# Fitting an antibody to an acidic patch

An aspartate, the first of an adjacent pair, draws side chains from both chains of the starting antibody Fv. It belongs to the target, the succinate dehydrogenase flavin-adding protein (CptAB antitoxin) of a Hyphomicrobiales bacterium.

Target: MIKNLPDTQNRRKRVLWRARHRGMKEMDLMLGRYAEQNLAGMNEAQLTEFETILEVSDALLLDWLTGKSETPDDFQTVMFTQIKSQSFLTSDYKKL

Starting design: VH: EVQLLESGGGLVQPGGSLRLSCAASGFTNKNLSMNWVRQAPGKGLEWVSSITGLGDKIYYADSLKGRFTISRDNSKNTLYLQMNSLRAEDTAVYYCARIDLENRLIWGQGTLVTVSS VL: QSVLTQPPSASGTPGQRVTISCTGTSSNNLGNQIVSWYQQLPGTAPKLLIYGDKPADSGVPNRFSGSKSGTSASLAISGLRSEDFADYYCGTRDSSTRADVFGGGTRLEIK

Modelled complex:
């Protein structure tokens, strides 16, 4: 027994850090913004769903977003749709 | 060390019911689709049913419509198949199968269901 | 009623190469679907062997390979060994029905 048992605050801190530090700027922005805006209000099921999305590689997420591969049923959800709405495509893409 | 372990198979009379379970362990990602696939003795593989990780989408083979119910309990990492109105042609080994993040199927060991008088 | 067509059997002698076909039908022509190959040794569960053109994991010998052209996919086994005696199934997920579909299976015999 350790007096520093894991709790939902520690879990949320780890999830936020993972969402911001993916290695691809598009994914960092999309997932990081969603986490910053929504993480505090997520219940256990929503946290588990978000954690599952965070385990998908950036390459595979990009394939789904661009239509190179079909998005699996597991990720055709309200949460994934909301995350996609954090896209930088309308504003950030114009800098190119 | 991922494992899928089916249980609940056995001998049942026609018209009877049986509930299969599949315990999942060792997976780091918990909210991915799971499936039941069956194989009658000496026959090929037949997909039975699928349920998404969240449980929000459920699919059944047309031939089984209305008799079988798939469900899951994510707090126990367990998949279920409730089989009602069983018939002799439902005799098979029933496999649990789960996808990974790369959409590949990982199979359990199977549990035998025998429907016979 | 398998949606995918496989020959019911194949055979070869140790050291030879054998190819097992998996052909789409009018109801599912394989399209852009990824075709998987499963090995089922006698008395065991199916095990994923090939996913598309890649081995399932590092434990799959490199003498197993998969390919796809149009409405047909193939599993090739080179350097046949006696332990390759098994049933081999192709499978894919039908995008429109969301059903997993399998071929009828091919019994490979090593003579």
């Amino acid at each position: 027994m350790i007096k520093n048992l894991p709790d939902t605050q520690n879990r949320r801190k780890r999830v936020l850090w993972r969402a911001r530090h993916r290695g691809m700027k598009e994914m960092d922005l999309m997932l990081g913004r969603y986490a910053e805006q929504n993480l505090a209000g997520m219940n256990e099921a929503q946290l588990t769903e978000f954690e599952t999305i965070l385990e998908v590689s950036d390459a595979l997420l990009l394939d789904w977003l661009t239509g190179k591969s079909e998005t699996p049923d597991d990720f055709q959800t309200v949460m994934f749709t909301q995350i996609k709405s954090q896209s930088f495509l309308t504003s950030d893409y114009k800098k190119l | 060390e991922v494992q899928l372990l089916e249980s609940g198979g056995g001998l049942v009379q026609p018209g009877g019911s049986l509930r299969l379970s599949c315990a999942a362990s060792g997976f780091t990602n918990k909210n991915l689709s799971m499936n039941w696939v069956r194989q009658a003795p000496g026959k090929g593989l037949e997909w039975v049913s699928s349920i998404t990780g969240l449980g929000d989408k459920i699919y059944y083979a047309d031939s089984l419509k209305g008799r079988f119910t798939i469900s899951r309990d994510n707090s126990k990492n367990t998949l279920y198949l409730q089989m009602n109105s069983l018939r002799a042609e439902d005799t098979a080994v029933y496999y649990c199968a789960r996808i990974d993040l790369e959409n590949r199927l990982i199979w359990g060991q199977g549990t035998l269901v025998t429907v016979s008088s | 009623q398998s949606v995918l067509t496989q020959p019911p059997s194949a055979s070869g002698t140790p050291g030879q190469r054998v190819t097992i076909s998996c052909t789409g039908t009018s109801s599912n022509n394989l399209g852009n679907q990824i075709v998987s190959w499963y090995q089922q040794l006698p008395g065991t569960a199916p095990k994923l062997l090939i996913y598309g053109d890649k081995p399932a994991d590092s434990g799959v010998p490199n003498r197993f390979s998969g390919s796809k052209s149009g409405t047909s996919a193939s599993l090739a086994i080179s350097g046949l060994r006696s332990e390759d005696f098994a049933d081999y199934y192709c499978g894919t997920r039908d995008s429109s029905t969301r059903a997993d579909v399998f071929g009828g299976g091919t019994r490979l015999e090593i003579k």

All structures and binding outcomes here are computed, and none has been tested experimentally. H: and L: mark the binder's heavy and light chains, target residues have no prefix, and numbering is sequential along each chain. Each trial modifies the reference, the best design so far.

## Trial 1

Problem: In CDR-H2, what follows from changing H:leucine 54 to valine, H:lysine 57 to glutamate and H:tyrosine 59 to histidine?

Solution: Predicted affinity falls sharply, and no reliable pose emerges. In the reference, H:Leu54 rests against Glu49 and Thr77, while H:Lys57 and H:Tyr59 hydrogen-bond to Asp73. Glutamate may repel that aspartate, though any of the replacements could contribute.

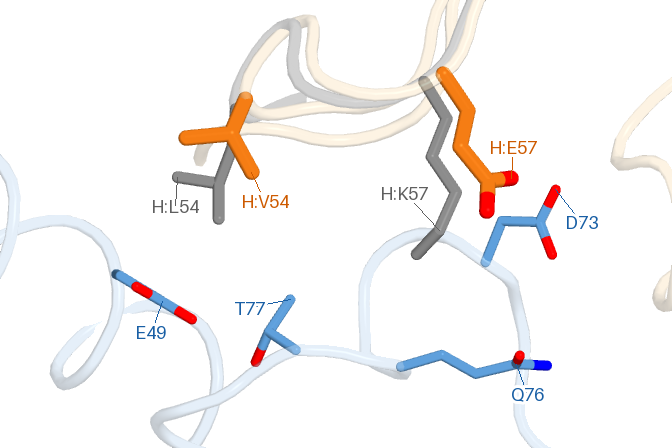
H:Leucine 54 to valine and H:lysine 57 to glutamate, overlaid on the reference pose near Glu49 and Asp73, with old side chains gray, new ones orange and target residues blue. Only one of the repeated predictions is pictured each time, with dashes for its possible hydrogen bonds; the discussion ignores those that don't recur across predictions.

## Trial 2

Problem: What about H:asparagine 29 to phenylalanine, H:threonine 52 to tyrosine and H:leucine 101 to valine?

Solution: Predicted affinity falls steeply, leaving no trustworthy pose. H:Thr52 originally sits against Asp73, and H:Leu101 against Glu55 and Val56. The new rings may crowd the interface.

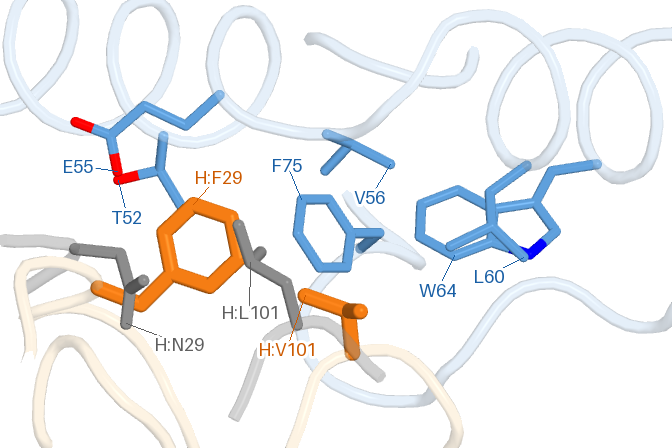
H:Leucine 101 to valine and H:asparagine 29 to phenylalanine, near Glu55 and Val56.

## Trial 3

Problem: How does changing H:glutamate 102 to aspartate, in CDR-H3, fare?

Solution: Predicted affinity holds about level, so the reference stays. Neither acid makes a lasting contact with the target.

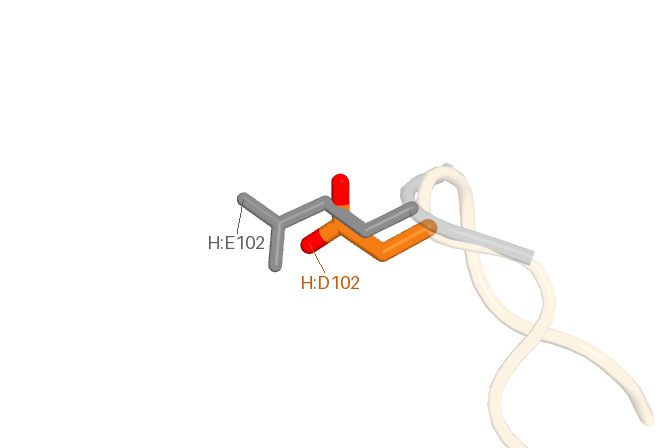
H:Glutamate 102 to aspartate, with no target residue near enough to draw.

## Trial 4

Problem: What does changing the neighbouring H:asparagine 103 to glutamine do?

Solution: Predicted affinity rises, and the replacement is kept. Asparagine has no steady partner, whereas glutamine lies against Pro72. Its extra methylene probably supplies the reach.

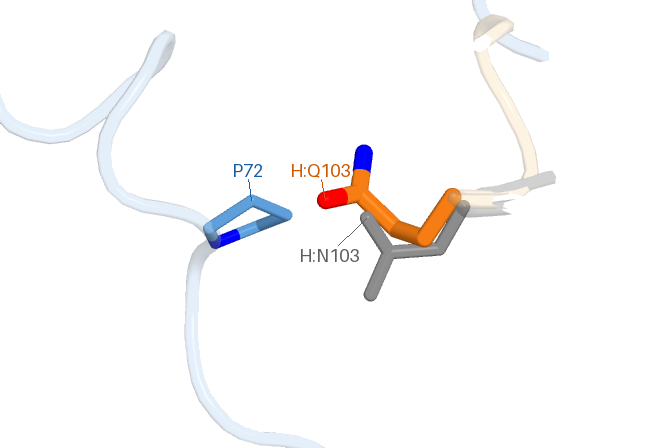
H:Asparagine 103 to glutamine, beside Pro72.

## Trial 5

Problem: What comes of combining H:lysine 30 to isoleucine, H:leucine 101 to valine and H:glutamate 102 to aspartate?

Solution: Predicted affinity rises, and all three join the reference. In CDR-H1, H:Ile30 keeps a backbone hydrogen bond to Thr52 and adds packing against Thr48, Glu49 and Thr52. H:Val101 gains Phe75, while H:Asp102 hydrogen-bonds to Ser57 and meets Leu60. Elsewhere, H:Lys57 trades its bond to the Asp73 backbone for a salt bridge. Aspartate alone made little difference earlier, so its contacts may depend on the surrounding replacements.

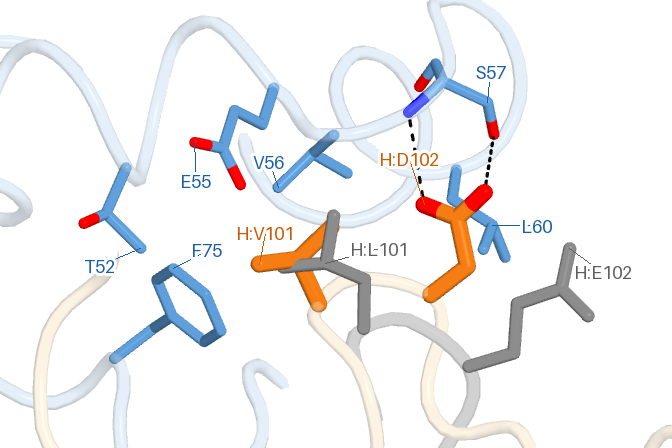
H:Leucine 101 to valine and H:glutamate 102 to aspartate, near Ser57 and Phe75.

## Trial 6

Problem: How do H:glutamine 103 to tryptophan and, in CDR-L3, L:serine 95 to histidine fare?

Solution: Predicted affinity falls. Tryptophan retains glutamine's partners, Trp64 and Pro72, and adds Phe75, while L:His95, like serine, only grazes Glu70. However, H:Thr52 leaves Asp73 and H:Asp102 loses a bond to Ser57, suggesting that the bulk disturbs other contacts.

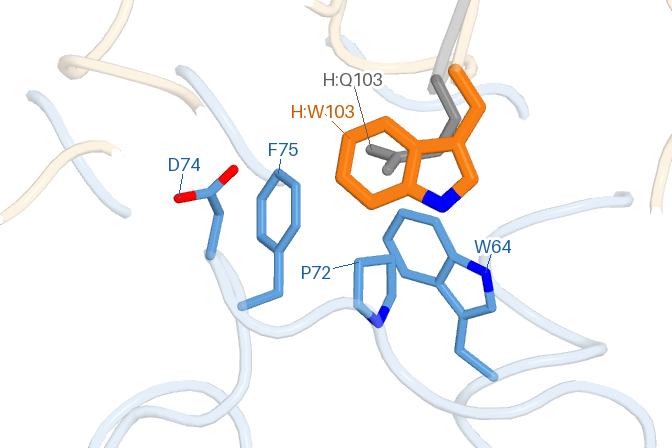
H:Glutamine 103 to tryptophan, near Trp64, Pro72 and Phe75.

## Trial 7

Problem: What happens on changing H:aspartate 102 to phenylalanine and, in the framework, L:tyrosine 51 to arginine?

Solution: A large fall in predicted affinity results. The phenyl ring cannot reproduce aspartate's hydrogen bonds to Ser57, a likely cost, and H:Val101 loses Phe75. L:Arg51 gives up only a faint touch on Leu60.

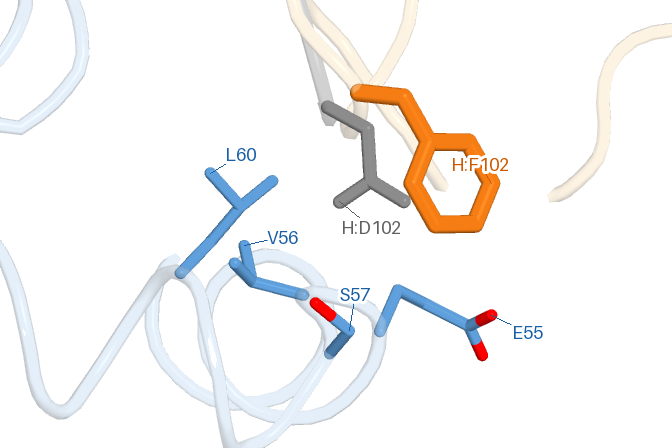
H:Aspartate 102 to phenylalanine, near Ser57 and Leu60.

## Trial 8

Problem: What of H:lysine 57 to proline, H:glutamine 103 to tyrosine and, in CDR-L1, L:isoleucine 34 to lysine?

Solution: Predicted affinity falls heavily. Proline removes the salt bridge to Asp73, and tyrosine keeps Pro72 but loses Trp64. L:Lys34 merely brushes Leu60 and Asp63, apparently offering little compensation.

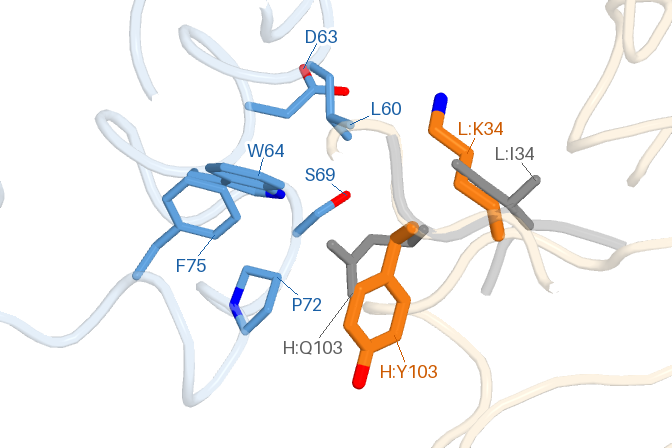
H:Glutamine 103 to tyrosine and L:isoleucine 34 to lysine, near Leu60, Trp64 and Pro72.

## Trial 9

Problem: What follows from returning H:aspartate 102 to glutamate while changing L:tyrosine 51 to leucine?

Solution: Predicted affinity falls. Glutamate preserves the Ser57 hydrogen bonds but not the packing against Ser57 and Leu60, so the shorter acid may fit more snugly. L:Leu51, which finds no steady partner, could also contribute.

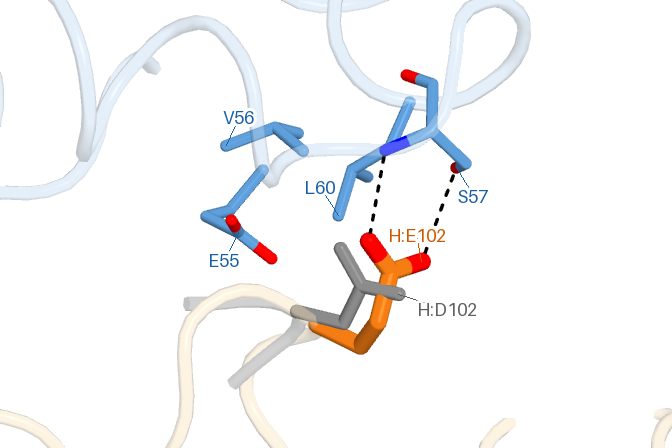
H:Aspartate 102 to glutamate, near Ser57 and Leu60.

## Trial 10

Problem: How do H:leucine 32 to methionine, in CDR-H1, and H:lysine 57 to tyrosine compare with the reference?

Solution: Predicted affinity falls far below it. Methionine still covers Asp74 and Phe75, but neutral tyrosine forfeits the Asp73 salt bridge. H:Ile30 also loses Thr48, Glu49 and its bond to Thr52, so the cost may be shared.

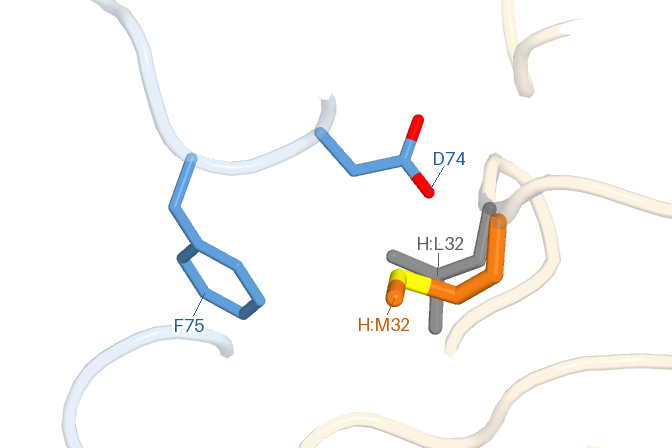
H:Leucine 32 to methionine, beside Asp74 and Phe75.

## Trial 11

Problem: What results from H:threonine 28 to lysine with H:leucine 32 to alanine?

Solution: Predicted affinity falls sharply. Alanine seems too short to fill leucine's place, losing Phe75 and scarcely reaching Asp74. H:Lys28 has no steady partner where threonine skimmed the target, and H:Asn29 lets go of Thr52 and Glu55.

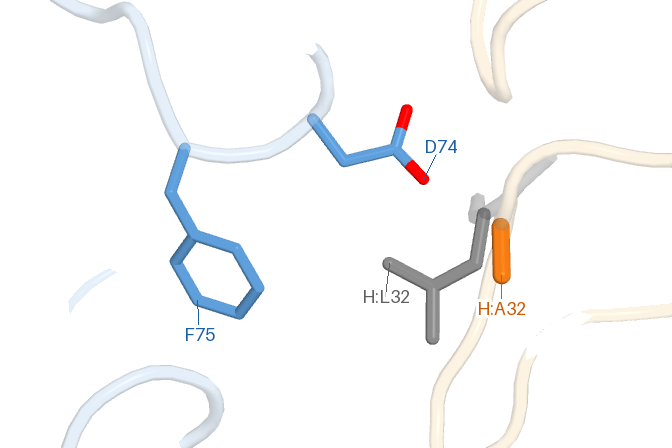
H:Leucine 32 to alanine, near Asp74 and Phe75.

## Trial 12

Problem: What about H:valine 101 to phenylalanine, H:aspartate 102 to asparagine and, in CDR-L3, L:arginine 98 to lysine?

Solution: The fall in predicted affinity is large. H:Phe101 exchanges Val56 and Phe75 for Thr52, and H:Asn102 holds Ser57 only by its backbone. L:Lys98 bridges to Glu70 alone, whereas arginine's broader tip also engages Asp73. New light-chain contacts elsewhere apparently cannot compensate.

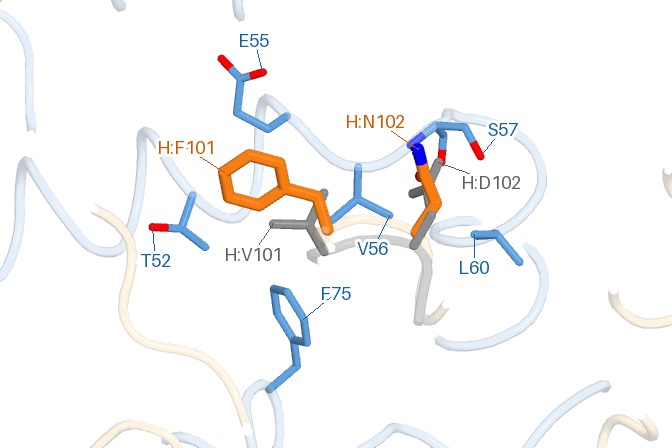
H:Valine 101 to phenylalanine and H:aspartate 102 to asparagine, near Val56, Ser57 and Phe75.

## Trial 13

Problem: What happens with H:asparagine 29 to threonine, in CDR-H1, and H:isoleucine 99 to leucine, in CDR-H3?

Solution: Predicted affinity rises, and both are carried forward. H:Thr29 stays against Thr52 but lacks asparagine's hydrogen bond to Glu55, and H:Leu99 loses a marginal contact with Asp74. These contacts do not explain the gain.

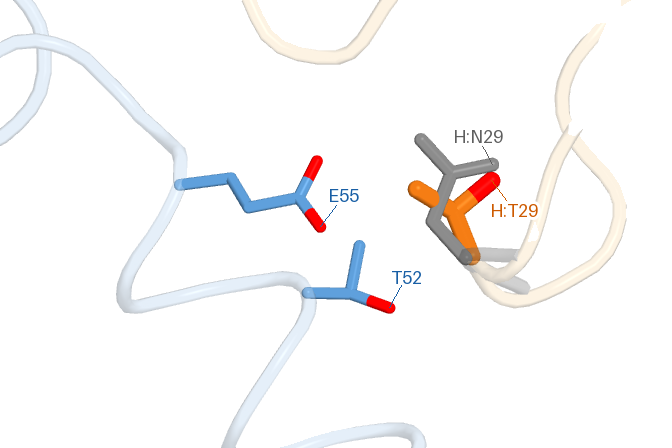
H:Asparagine 29 to threonine, near Thr52 and Glu55.

## Trial 14

Problem: How do H:threonine 29 to valine and L:tyrosine 51 to asparagine fare?

Solution: Predicted affinity falls, for no clear reason. Valine meets Thr52 as the similarly shaped threonine does, and L:Asn51 loses just a glancing contact with Leu60.

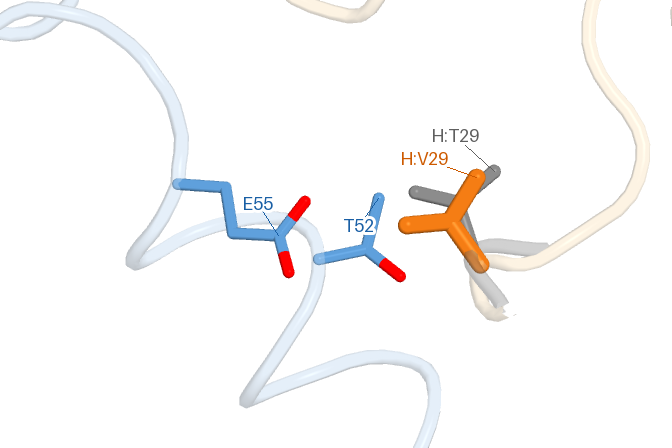
H:Threonine 29 to valine, near Thr52 and Glu55.

## Trial 15

Problem: What does changing H:leucine 32 to isoleucine do alone?

Solution: Predicted affinity falls. Isoleucine keeps Asp74 but loses Phe75, and H:Thr29 and H:Ile30 shed contacts too. Branching nearer the backbone probably shifts CDR-H1.

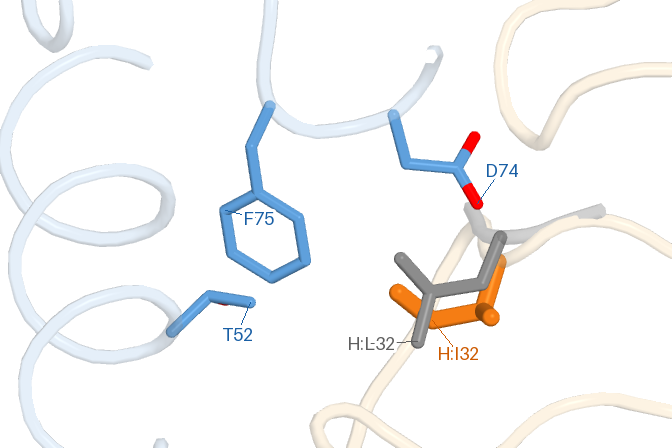
H:Leucine 32 to isoleucine, near Thr52, Asp74 and Phe75.

## Trial 16

Problem: What comes of H:leucine 32 to glutamate with H:valine 101 to alanine?

Solution: Predicted affinity falls steeply, and the binder cannot be placed reliably. Both original side chains lean on Phe75. The pair plausibly strips away that hydrophobic cover while setting a negative charge beside Asp74.

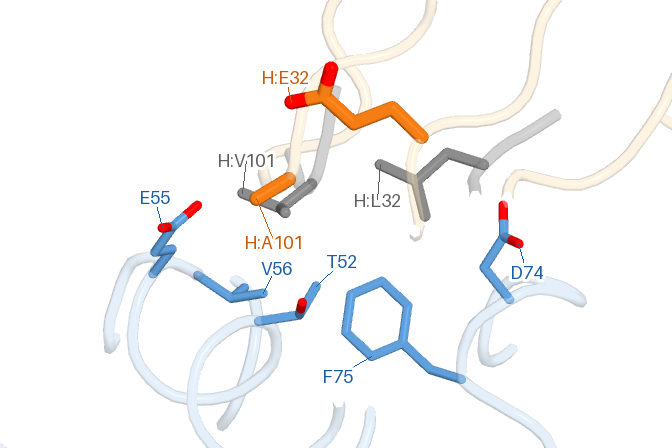
H:Valine 101 to alanine and H:leucine 32 to glutamate, near Val56, Asp74 and Phe75.

## What the target wants

The best design comes from trial 13, with predicted affinity far above the start. It carries H:Thr29, H:Ile30, H:Leu99, H:Val101, H:Asp102 and H:Gln103.

Final design: VH: EVQLLESGGGLVQPGGSLRLSCAASGFTTINLSMNWVRQAPGKGLEWVSSITGLGDKIYYADSLKGRFTISRDNSKNTLYLQMNSLRAEDTAVYYCARLDVDQRLIWGQGTLVTVSS VL: QSVLTQPPSASGTPGQRVTISCTGTSSNNLGNQIVSWYQQLPGTAPKLLIYGDKPADSGVPNRFSGSKSGTSASLAISGLRSEDFADYYCGTRDSSTRADVFGGGTRLEIK

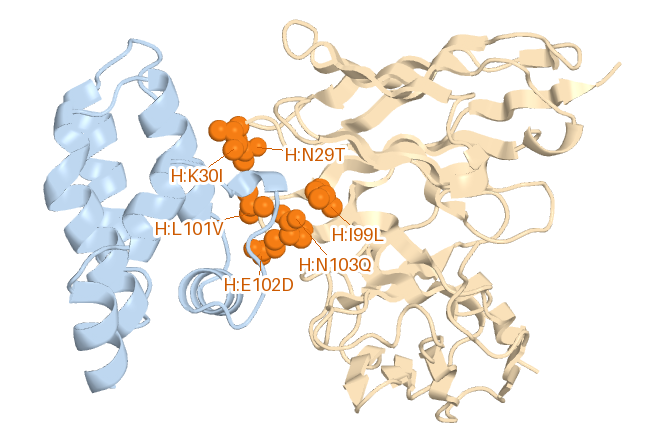
The final complex, with the target pale blue, the binder pale orange and side chains that differ from the start as orange spheres.

The predictions favor positive charges and hydrogen-bond donors around the acids: H:Lys57 and H:Tyr59 at Asp73, and L:Arg98 spanning Glu70 and Asp73. H:Ser33 and H:Gly53, never varied, hydrogen-bond to Asp74.

They also favor closely fitted aliphatic side chains, with H:Leu32 and H:Val101 on Phe75 and H:Ile30 along the Thr48 to Thr52 helix. A short acid suits H:102, beside Ser57, and glutamine suits H:103, against Trp64 and Pro72.

Designs fare worse in prediction when they remove H:Lys57, reshape H:Leu32 or put aromatic rings at H:101 to H:103. Of these warnings, only that for H:Leu32 rests on an isolated replacement.